The target was an ABM domain-containing protein from Basidiomycota.

Target sequence: MVYTIIVHLKAKDLDSAEKIAWKLVDAATVYRKDKEQLGWLVHRDPKDPLKFAIVERFVNEASQKYHLENPYWLTFDPYVIPLLDGPMDLTRWEELPVPEPNQDSFEAGQKAQ

Starting antibody Fv, with heavy (H:) and light (L:) chains each numbered sequentially: VH: EVQLQQSGPELVQPGASVKISCKTSGYPFINLAIHWVKQSHGKSLEWIGGISVSRGVISYKQSFKDKATLTVDKSSSTAYMELNSLTSEDSAVYYCATQVFAYWGQGTLVTVSA VL: DILLTQSPAILSVSPGERVSFSCRASQSVKRRLHWFQQRINGSPRLLIEYATWSMSGIPSRFSGSGSGTDFTLTINSVESEDIADYYCQQIYSDVKTFGSGTKLEIK

Predicted structure:
């Protein structure tokens, strides 16, 4: 079962937000290569420039251990946390299975990529 | 503001071990990663390794994997580096640093007597 | 390990002059390059993070530039308090490395 973590962050101010935005992109280039990582996606709120979200998808709940062992963390959380207005808001999900589009659901389906 | 206070100078014999402390204050210890850096007299800085307090992630430079051991004590907000099997090559000032090298301890002089 | 080559080893300048410190990496470190000042008997002090971002409280006369393999720290008007050793550091790889340093002297 694909396991998803959604993290919400809020920067202290606009200068901090710029640093967070850059650091989130930098982290994504590293963490997307973690073993059993299905996606490490970073987002900025289109209406509030201080707000960000991370969507982290793993093969299963146990797959997180490879992400948690990545030495990049030594320069990630210690950099980001001081720039935040309050703690990160982290929630955990199991991804509901959606059938592949062009094998069994042609009328409801999306185009193939 | 995080502050880092290191233990005092050490004069030790070859073959001995030393354990350097780095006590933190002014910021939640659980949010820190502590890095250790060696500076031999008149020479550049050399990264030894780093340890995360919350996750327990430890990373070492390969040349220090058998020389240094990094630990933390959450109850005292203190990080430690133990150096074993000391030789004259280990004589140096050792620093702890945190928040991605934004804050540094005052340094600890280790002198290994001949 | 990523080698950082700093040049020159010694810079000797008069007060008020513009000075530049060079750091060259053996491979691209993107922007993951820091600059430090170390005064005699002092701990390293982070001046510039991620190649170009000055730390809070650093005088505006200090600036960083570059990306990839070639980086520069500049002091646009040197003051006597700037007498120190200057180091670059990369944090691109898991193993962090420092350059050999450049000593700044004031005539």
């Amino acid at each position: 079962m694909v396991y998803t973590i959604i993290v919400h962050l809020k920067a202290k101010d606009l200068d901090s937000a710029e640093k967070i935005a850059w650091k989130l992109v930098d982290a994504a280039t590293v963490y997307r290569k973690d073993k059993e990582q299905l996606g490490w996606l970073v987002h900025r709120d289109p209406k509030d420039p201080l707000k960000f979200a991370i969507v982290e998808r793993f093969v299963n709940e146990a797959s997180q251990k490879y992400h948690l062992e990545n030495p990049y963390w030594l320069t990630f959380d210690p950099y980001v946390i001081p720039l935040l207005d309050g703690p990160m808001d982290l929630t955990r999900w199991e991804e509901l299975p959606v059938p592949e589009p062009n094998q069994d659901s042609f009328e409801a389906g999306q185009k193939a990529q | 503001e995080v502050q880092l206070q290191q233990s005092g100078p050490e004069l030790v014999q070859p073959g001995a071990s030393v354990k350097i402390s780095c006590k933190t204050s002014g910021y939640p210890f659980i949010n820190l990663a502590i890095h250790w850096v060696k500076q031999s007299h008149g020479k550049s800085l050399e990264w030894i390794g780093g340890i995360s307090v919350s996750r327990g992630v430890i990373s070492y430079k390969q040349s220090f994997k058998d020389k240094a051991t990094l630990t933390v004590d959450k109850s005292s907000s203190t990080a430690y580096m133990e150096l074993n099997s000391l030789t004259s090559e280990d004589s140096a000032v050792y620093y702890c640093a945190t928040q991605v090298f934004a804050y540094w301890g005052q340094g600890t002089l280790v002198t290994v007597s001949a | 390990d990523i080698l950082l080559t700093q040049s020159p080893a010694i810079l000797s300048v008069s007060p008020g002059e513009r000075v530049s410190f060079s750091c060259r990496a053996s491979q691209s470190v993107k922007r993951r390059l820091h600059w430090f000042q170390q005064r005699i008997n002092g701990s390293p002090r982070l001046l510039i993070e991620y190649a170009t971002w000055s730390m809070s409280g650093i005088p505006s006369r200090f600036s960083g530039s570059g990306s990839g393999t070639d980086f520069t720290l500049t002091i646009n008007s040197v003051e006597s308090e700037d007498i120190a050793d200057y180091y670059c550091q990369q944090i691109y790889s898991d193993v962090k490395t420092f350059g050999s340093g450049t000593k700044l002297e004031i005539k």

All structures and outcomes here were computed, and none was checked by experiment.

## Trial 1: H:H35Q

We began in CDR-H1 with H:H35Q, a substitution predicted to be neutral. The histidine only grazed the target's L74 (target residues carry no prefix), and glutamine grazed both L74 and T75. One polar side chain of moderate length apparently served as well as another, and the starting design remained the current lead.

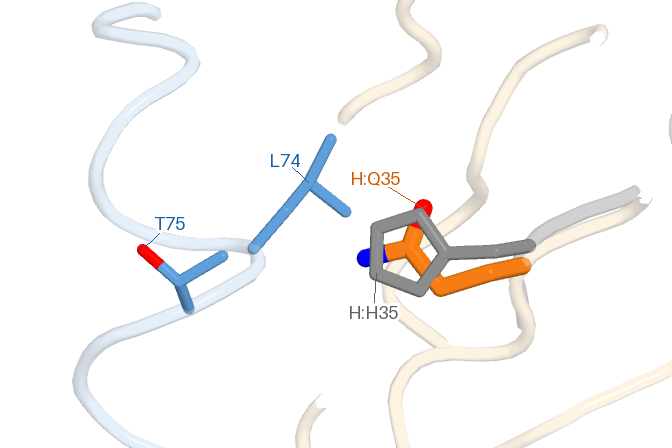
H:H35Q beside target L74 and T75, with the old side chain in gray, the new in orange and target residues in blue. Throughout, dashed lines are the polar contacts of just the one model drawn; a bond that most other predictions lack is treated as absent in the text.

## Trial 2: H:R55W

Next came H:R55W in CDR-H2, which ranked far worse. Arginine had rested against L68 and W73, whereas the tryptophan variant could not be placed reliably on the target. A hydrophobic surface might seem to invite tryptophan, but its rigid double ring may have been too bulky here.

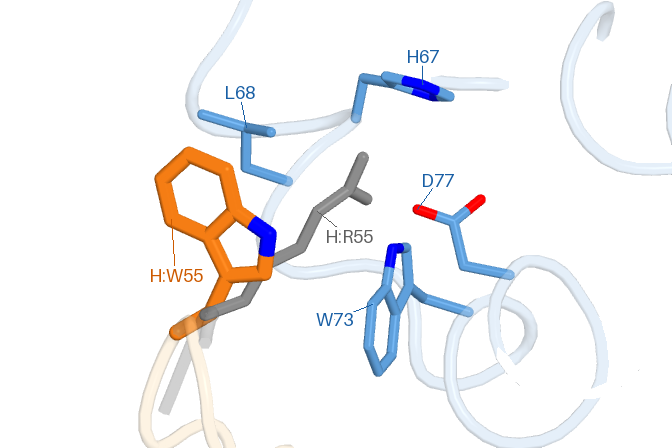
H:R55W laid onto the earlier design's pose, near target H67, L68, W73 and D77.

## Trial 3: L:D94Y and L:K96R

Two CDR-L3 substitutions, L:D94Y and L:K96R, were together predicted to be strongly deleterious. The aspartate had lain against P71, and the lysine had just reached T75. With both side chains enlarged, the binding mode became uncertain, so we had no dependable new contacts and no way to divide the blame.

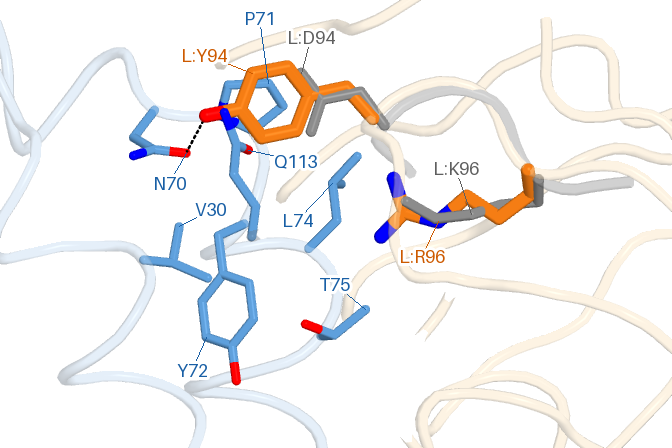
L:D94Y and L:K96R, with target residues including V30, P71, Y72 and T75.

## Trial 4: H:H35V

Back in CDR-H1, H:H35V scored far below the current lead. Histidine's contact with L74 had been marginal, yet valine left the complex without a trustworthy pose. Since glutamine had been tolerated, this position may need a longer or more polar side chain, perhaps to support the surrounding loops.

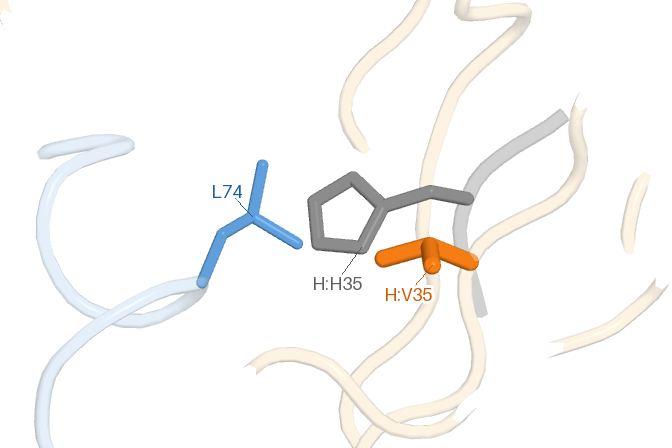
H:H35V beside target L74.

## Trial 5: L:Y92S

With L:Y92S in CDR-L3, the antibody was predicted to bind more tightly, and it became the current lead. Neither tyrosine nor serine made lasting contact with the target, so the contacts did not explain the gain. Removing a large ring may have let the loop settle more comfortably.

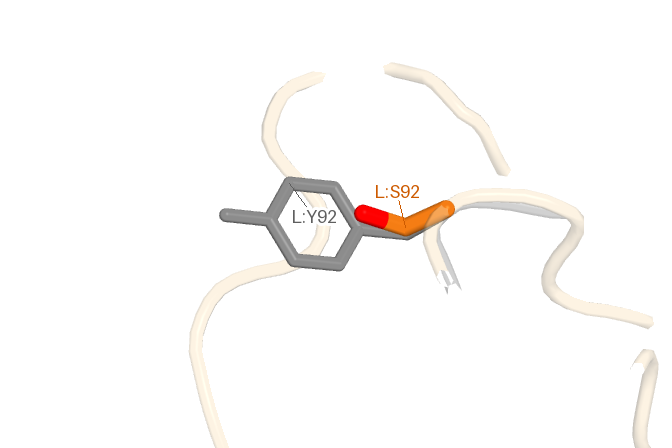
L:Y92S, with no target residue close enough to be drawn.

## Trial 6: H:S54R

H:S54R, in CDR-H2, ranked better and was carried forward alongside L:Y92S. Serine had brushed W73, while the longer arginine just reached D77. A positive charge near that carboxylate plausibly helped, although the contact was faint. The gain came even though H:V100, in CDR-H3, lost its packing against P78.

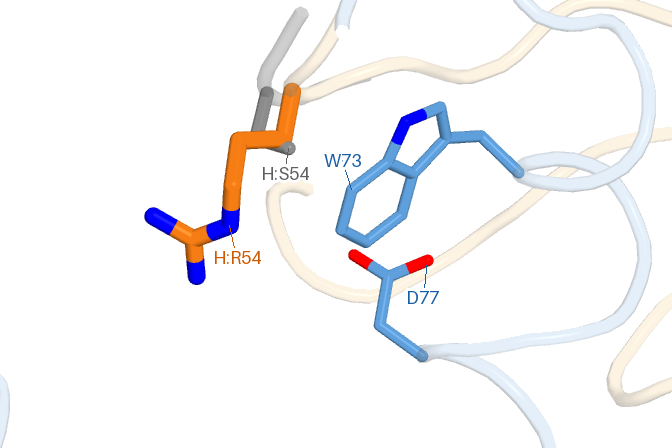
H:S54R near target W73 and D77.

## Trial 7: L:V29I

The conservative CDR-L1 substitution L:V29I scored level with the current lead and was not kept. Neither side chain engaged the target consistently, so the extra carbon had little to offer the interface. Nearby, L:R32 lost a hydrogen bond to the target's T29 at no evident cost.

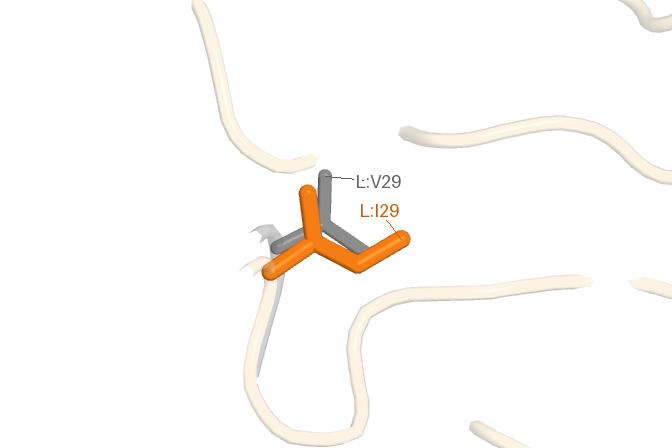
L:V29I, with no target residue within drawing range.

## Trial 8: H:N31F and H:G50S

Pairing H:N31F in CDR-H1 with H:G50S in CDR-H2 gave a design that was far inferior by the score. Phenylalanine lay against I81, as asparagine had. Serine pressed on L74, which glycine had only skimmed, and H:V100 recovered its contact with P78. So more contact did not mean a better design, though this trial alone could not say which substitution was responsible.

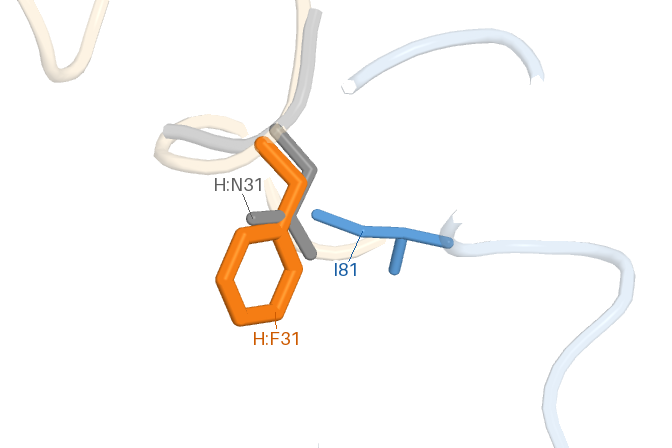
H:N31F beside target I81.

## Trial 9: H:S52G

H:S52G, also in CDR-H2, was predicted to be deleterious. Serine had lightly touched L74, and glycine lightly touched W73 and L74, but H:V57 lost its packing against E69. Glycine gives a backbone more freedom, so the serine may have mattered mainly for holding the loop in shape.

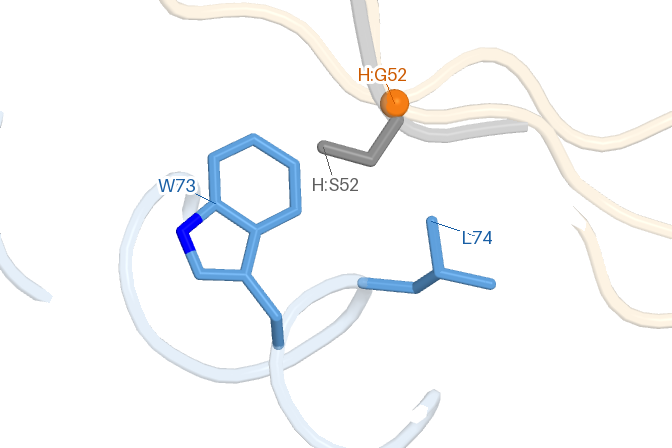
H:S52G near target W73 and L74.

## Trial 10: H:R55L and H:S59Y

Staying in CDR-H2, the combination of H:R55L and H:S59Y ranked worse. Leucine preserved arginine's packing on L68 and W73. Tyrosine settled against P71, where serine had only brushed P71 and L74, and H:V100 again reached P78. Those contacts gave no clear reason for the decline. Losing a polar group near D77 or crowding the loop with tyrosine could each have contributed.

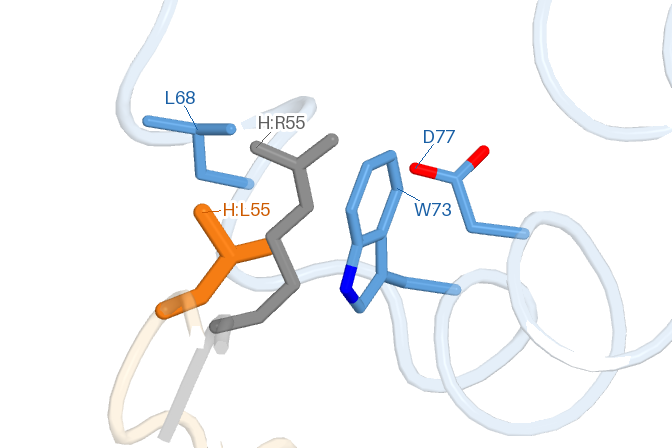
H:R55L near target L68, W73 and D77.

## Trial 11: H:G50S

On its own, H:G50S scored far below the current lead. Again serine pressed against L74 where glycine had hardly touched it, and this time H:Y27 gained a contact with P82. The likely lesson was that L74 needs the space glycine leaves open. This substitution was enough to account for the large drop in trial 8, leaving the effect of H:N31F unknown.

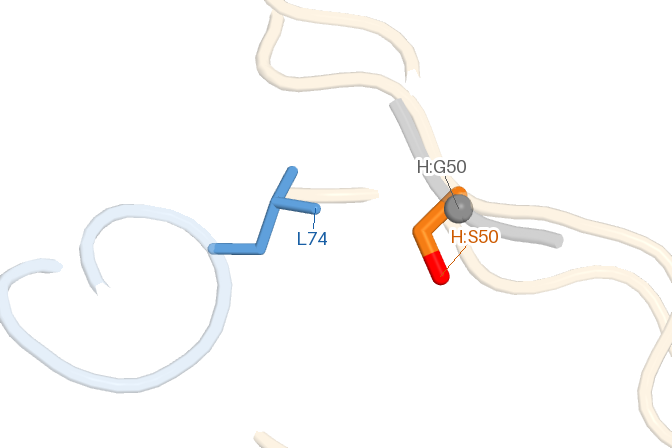
H:G50S beside target L74.

## Trial 12: L:K30R and L:K96F

L:K30R in CDR-L1 and L:K96F in CDR-L3 were jointly predicted to be beneficial, and both entered the current lead. At L:30, a glancing contact with T29 gave way to a salt bridge with D26. At L:96, phenylalanine packed against T75, which lysine had scarcely reached, and a ring suits threonine's methyl group better than a charge does. L:S93 also came to rest on V30 and Y72, forming a backbone-to-backbone hydrogen bond with Y72. The credit belonged to the pair, since neither was tried alone.

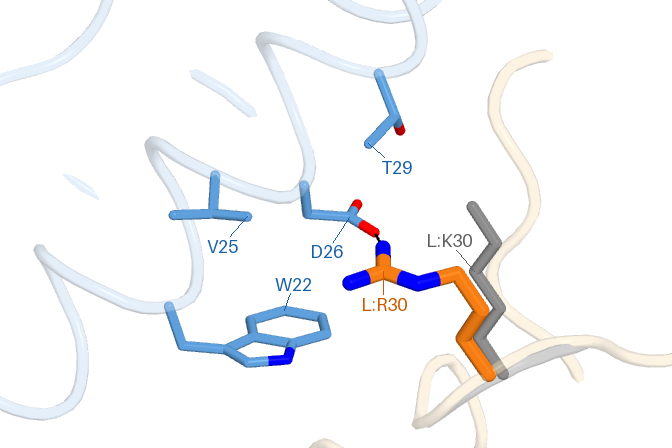
L:K30R near target W22, V25, D26 and T29.

## Trial 13: H:Q99G and L:R30K

H:Q99G in CDR-H3, combined with the reversion L:R30K, ranked about the same and was set aside. Glycine gave up glutamine's faint contacts with P78 and P82. Lysine traded the D26 salt bridge for a hydrogen bond to T29, while L:R32 lost its own bond to T29. This hinted that L:F96 mattered more than L:R30 in the previous gain, although the accompanying glycine kept it from being a clean test.

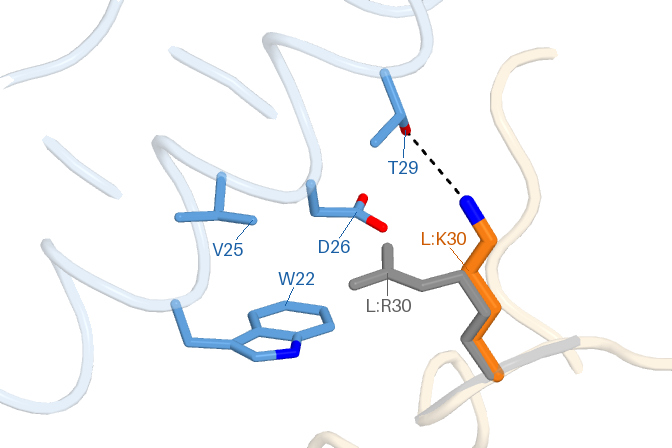
L:R30K near target W22, V25, D26 and T29.

## Trial 14: H:R55Y

H:R55Y was predicted to be neutral, and arginine stayed. In the current lead, that arginine packed on W73 and formed a salt bridge with D77. Tyrosine covered L68 and W73 and offered D77 a hydrogen bond instead. Elsewhere, L:R32 gained packing on W22 and L:S93 lost it on Y72. A positive charge thus seemed optional here, and tyrosine, slimmer than tryptophan and polar at its tip, could apparently do both of arginine's jobs.

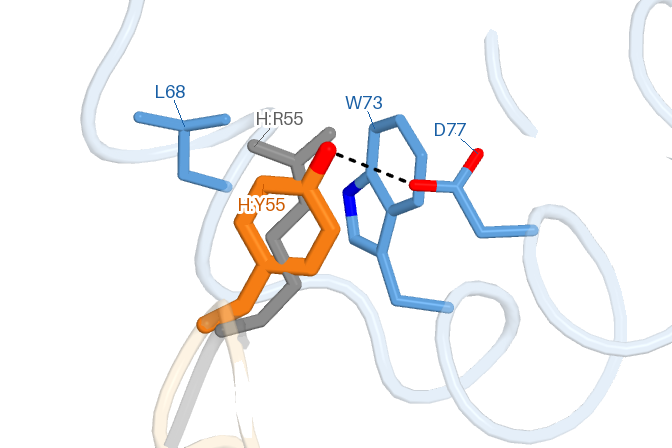
H:R55Y near target L68, W73 and D77.

## Trial 15: L:I91L

In CDR-L3, L:I91L scored neither above nor below the current lead to any clear degree, so isoleucine was retained. Isoleucine by now only skimmed T75, and leucine made no persistent contact. With L:F96 packed against that threonine, the faint extra touch was probably dispensable.

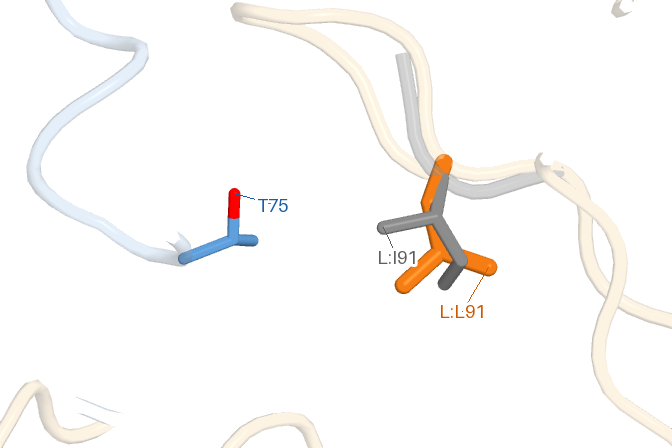
L:I91L near target T75.

## Trial 16: L:R32N

L:R32N in CDR-L1 left predicted binding about unchanged and was not adopted. Arginine had packed against D26, formed a salt bridge with it and hydrogen-bonded to T29. Asparagine hydrogen-bonded to D26 and leaned on W22, while L:S93 lost its contacts with V30 and Y72, including the backbone bond. Those losses cost surprisingly little, perhaps because D26 still had a polar partner here and L:R30 nearby.

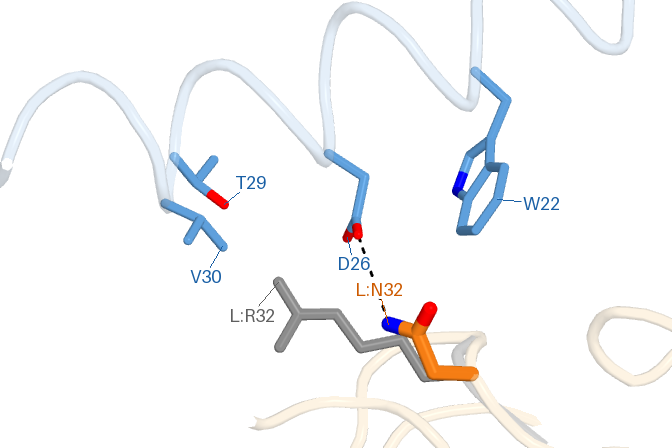
L:R32N near target W22, D26, T29 and V30.

## Trial 17: H:R54K and L:Y50L

H:R54K in CDR-H2, together with L:Y50L in CDR-L2, ranked alongside the current lead without displacing it. Lysine formed a salt bridge with D77, which arginine had only approached. Leucine kept tyrosine's packing on W22 and Y79 but, lacking a hydroxyl, lost the hydrogen bond to K23. Both substitutions may have been harmless, or a gain may have offset a loss.

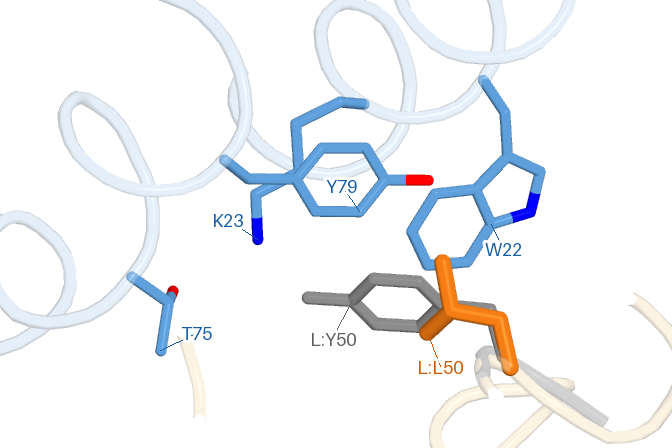
L:Y50L near target W22, K23, T75 and Y79.

## What the target asked of a binder

The best design came from trial 12 and carried H:S54R, L:K30R, L:Y92S and L:K96F. It ranked far better than the starting antibody, and its interface was predicted with confidence.

Its sequence was: VH: EVQLQQSGPELVQPGASVKISCKTSGYPFINLAIHWVKQSHGKSLEWIGGISVRRGVISYKQSFKDKATLTVDKSSSTAYMELNSLTSEDSAVYYCATQVFAYWGQGTLVTVSA VL: DILLTQSPAILSVSPGERVSFSCRASQSVRRRLHWFQQRINGSPRLLIEYATWSMSGIPSRFSGSGSGTDFTLTINSVESEDIADYYCQQISSDVFTFGSGTKLEIK

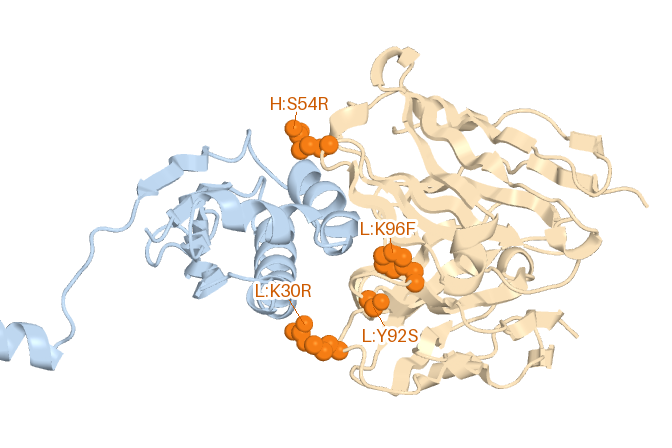
The whole final complex, with the target in pale blue, the binder in pale orange and side chains that differ from the start as orange spheres.

The predictions favored a binder that covered two largely helical stretches of the target. On the stretch from E18 to V30, L:R31, L:Y50 and L:W53 supplied broad side chains to pack around W22, and the framework residue L:E49 paired with K19 and hydrogen-bonded to Y79. Of these, only L:Y50 was varied, and leucine preserved its packing. The acidic D26 was met by L:R30 and L:R32, although lysine at the first or asparagine at the second gave comparable designs.

On the stretch from E69 to P82, the favored designs offered nonpolar packing: L:F96 on T75, H:V100 on T75, P78 and Y79, H:V57 on E69 and P71, and H:A33 on L74. Near D77 they had a long, basic side chain at H:54, and arginine or tyrosine at H:55 to lie on W73 while reaching the carboxylate. They also kept glycine at H:50, histidine or glutamine at H:35, and serine at both H:52 and L:92.

The predictions argued most strongly against serine at H:50, valine at H:35, tryptophan at H:55 and the pairing of L:D94Y with L:K96R. They also disfavored glycine at H:52 and the pairing of H:R55L with H:S59Y. Above all, they favored leaving room around L74, where even a small added side chain made closer contact and a much poorer design.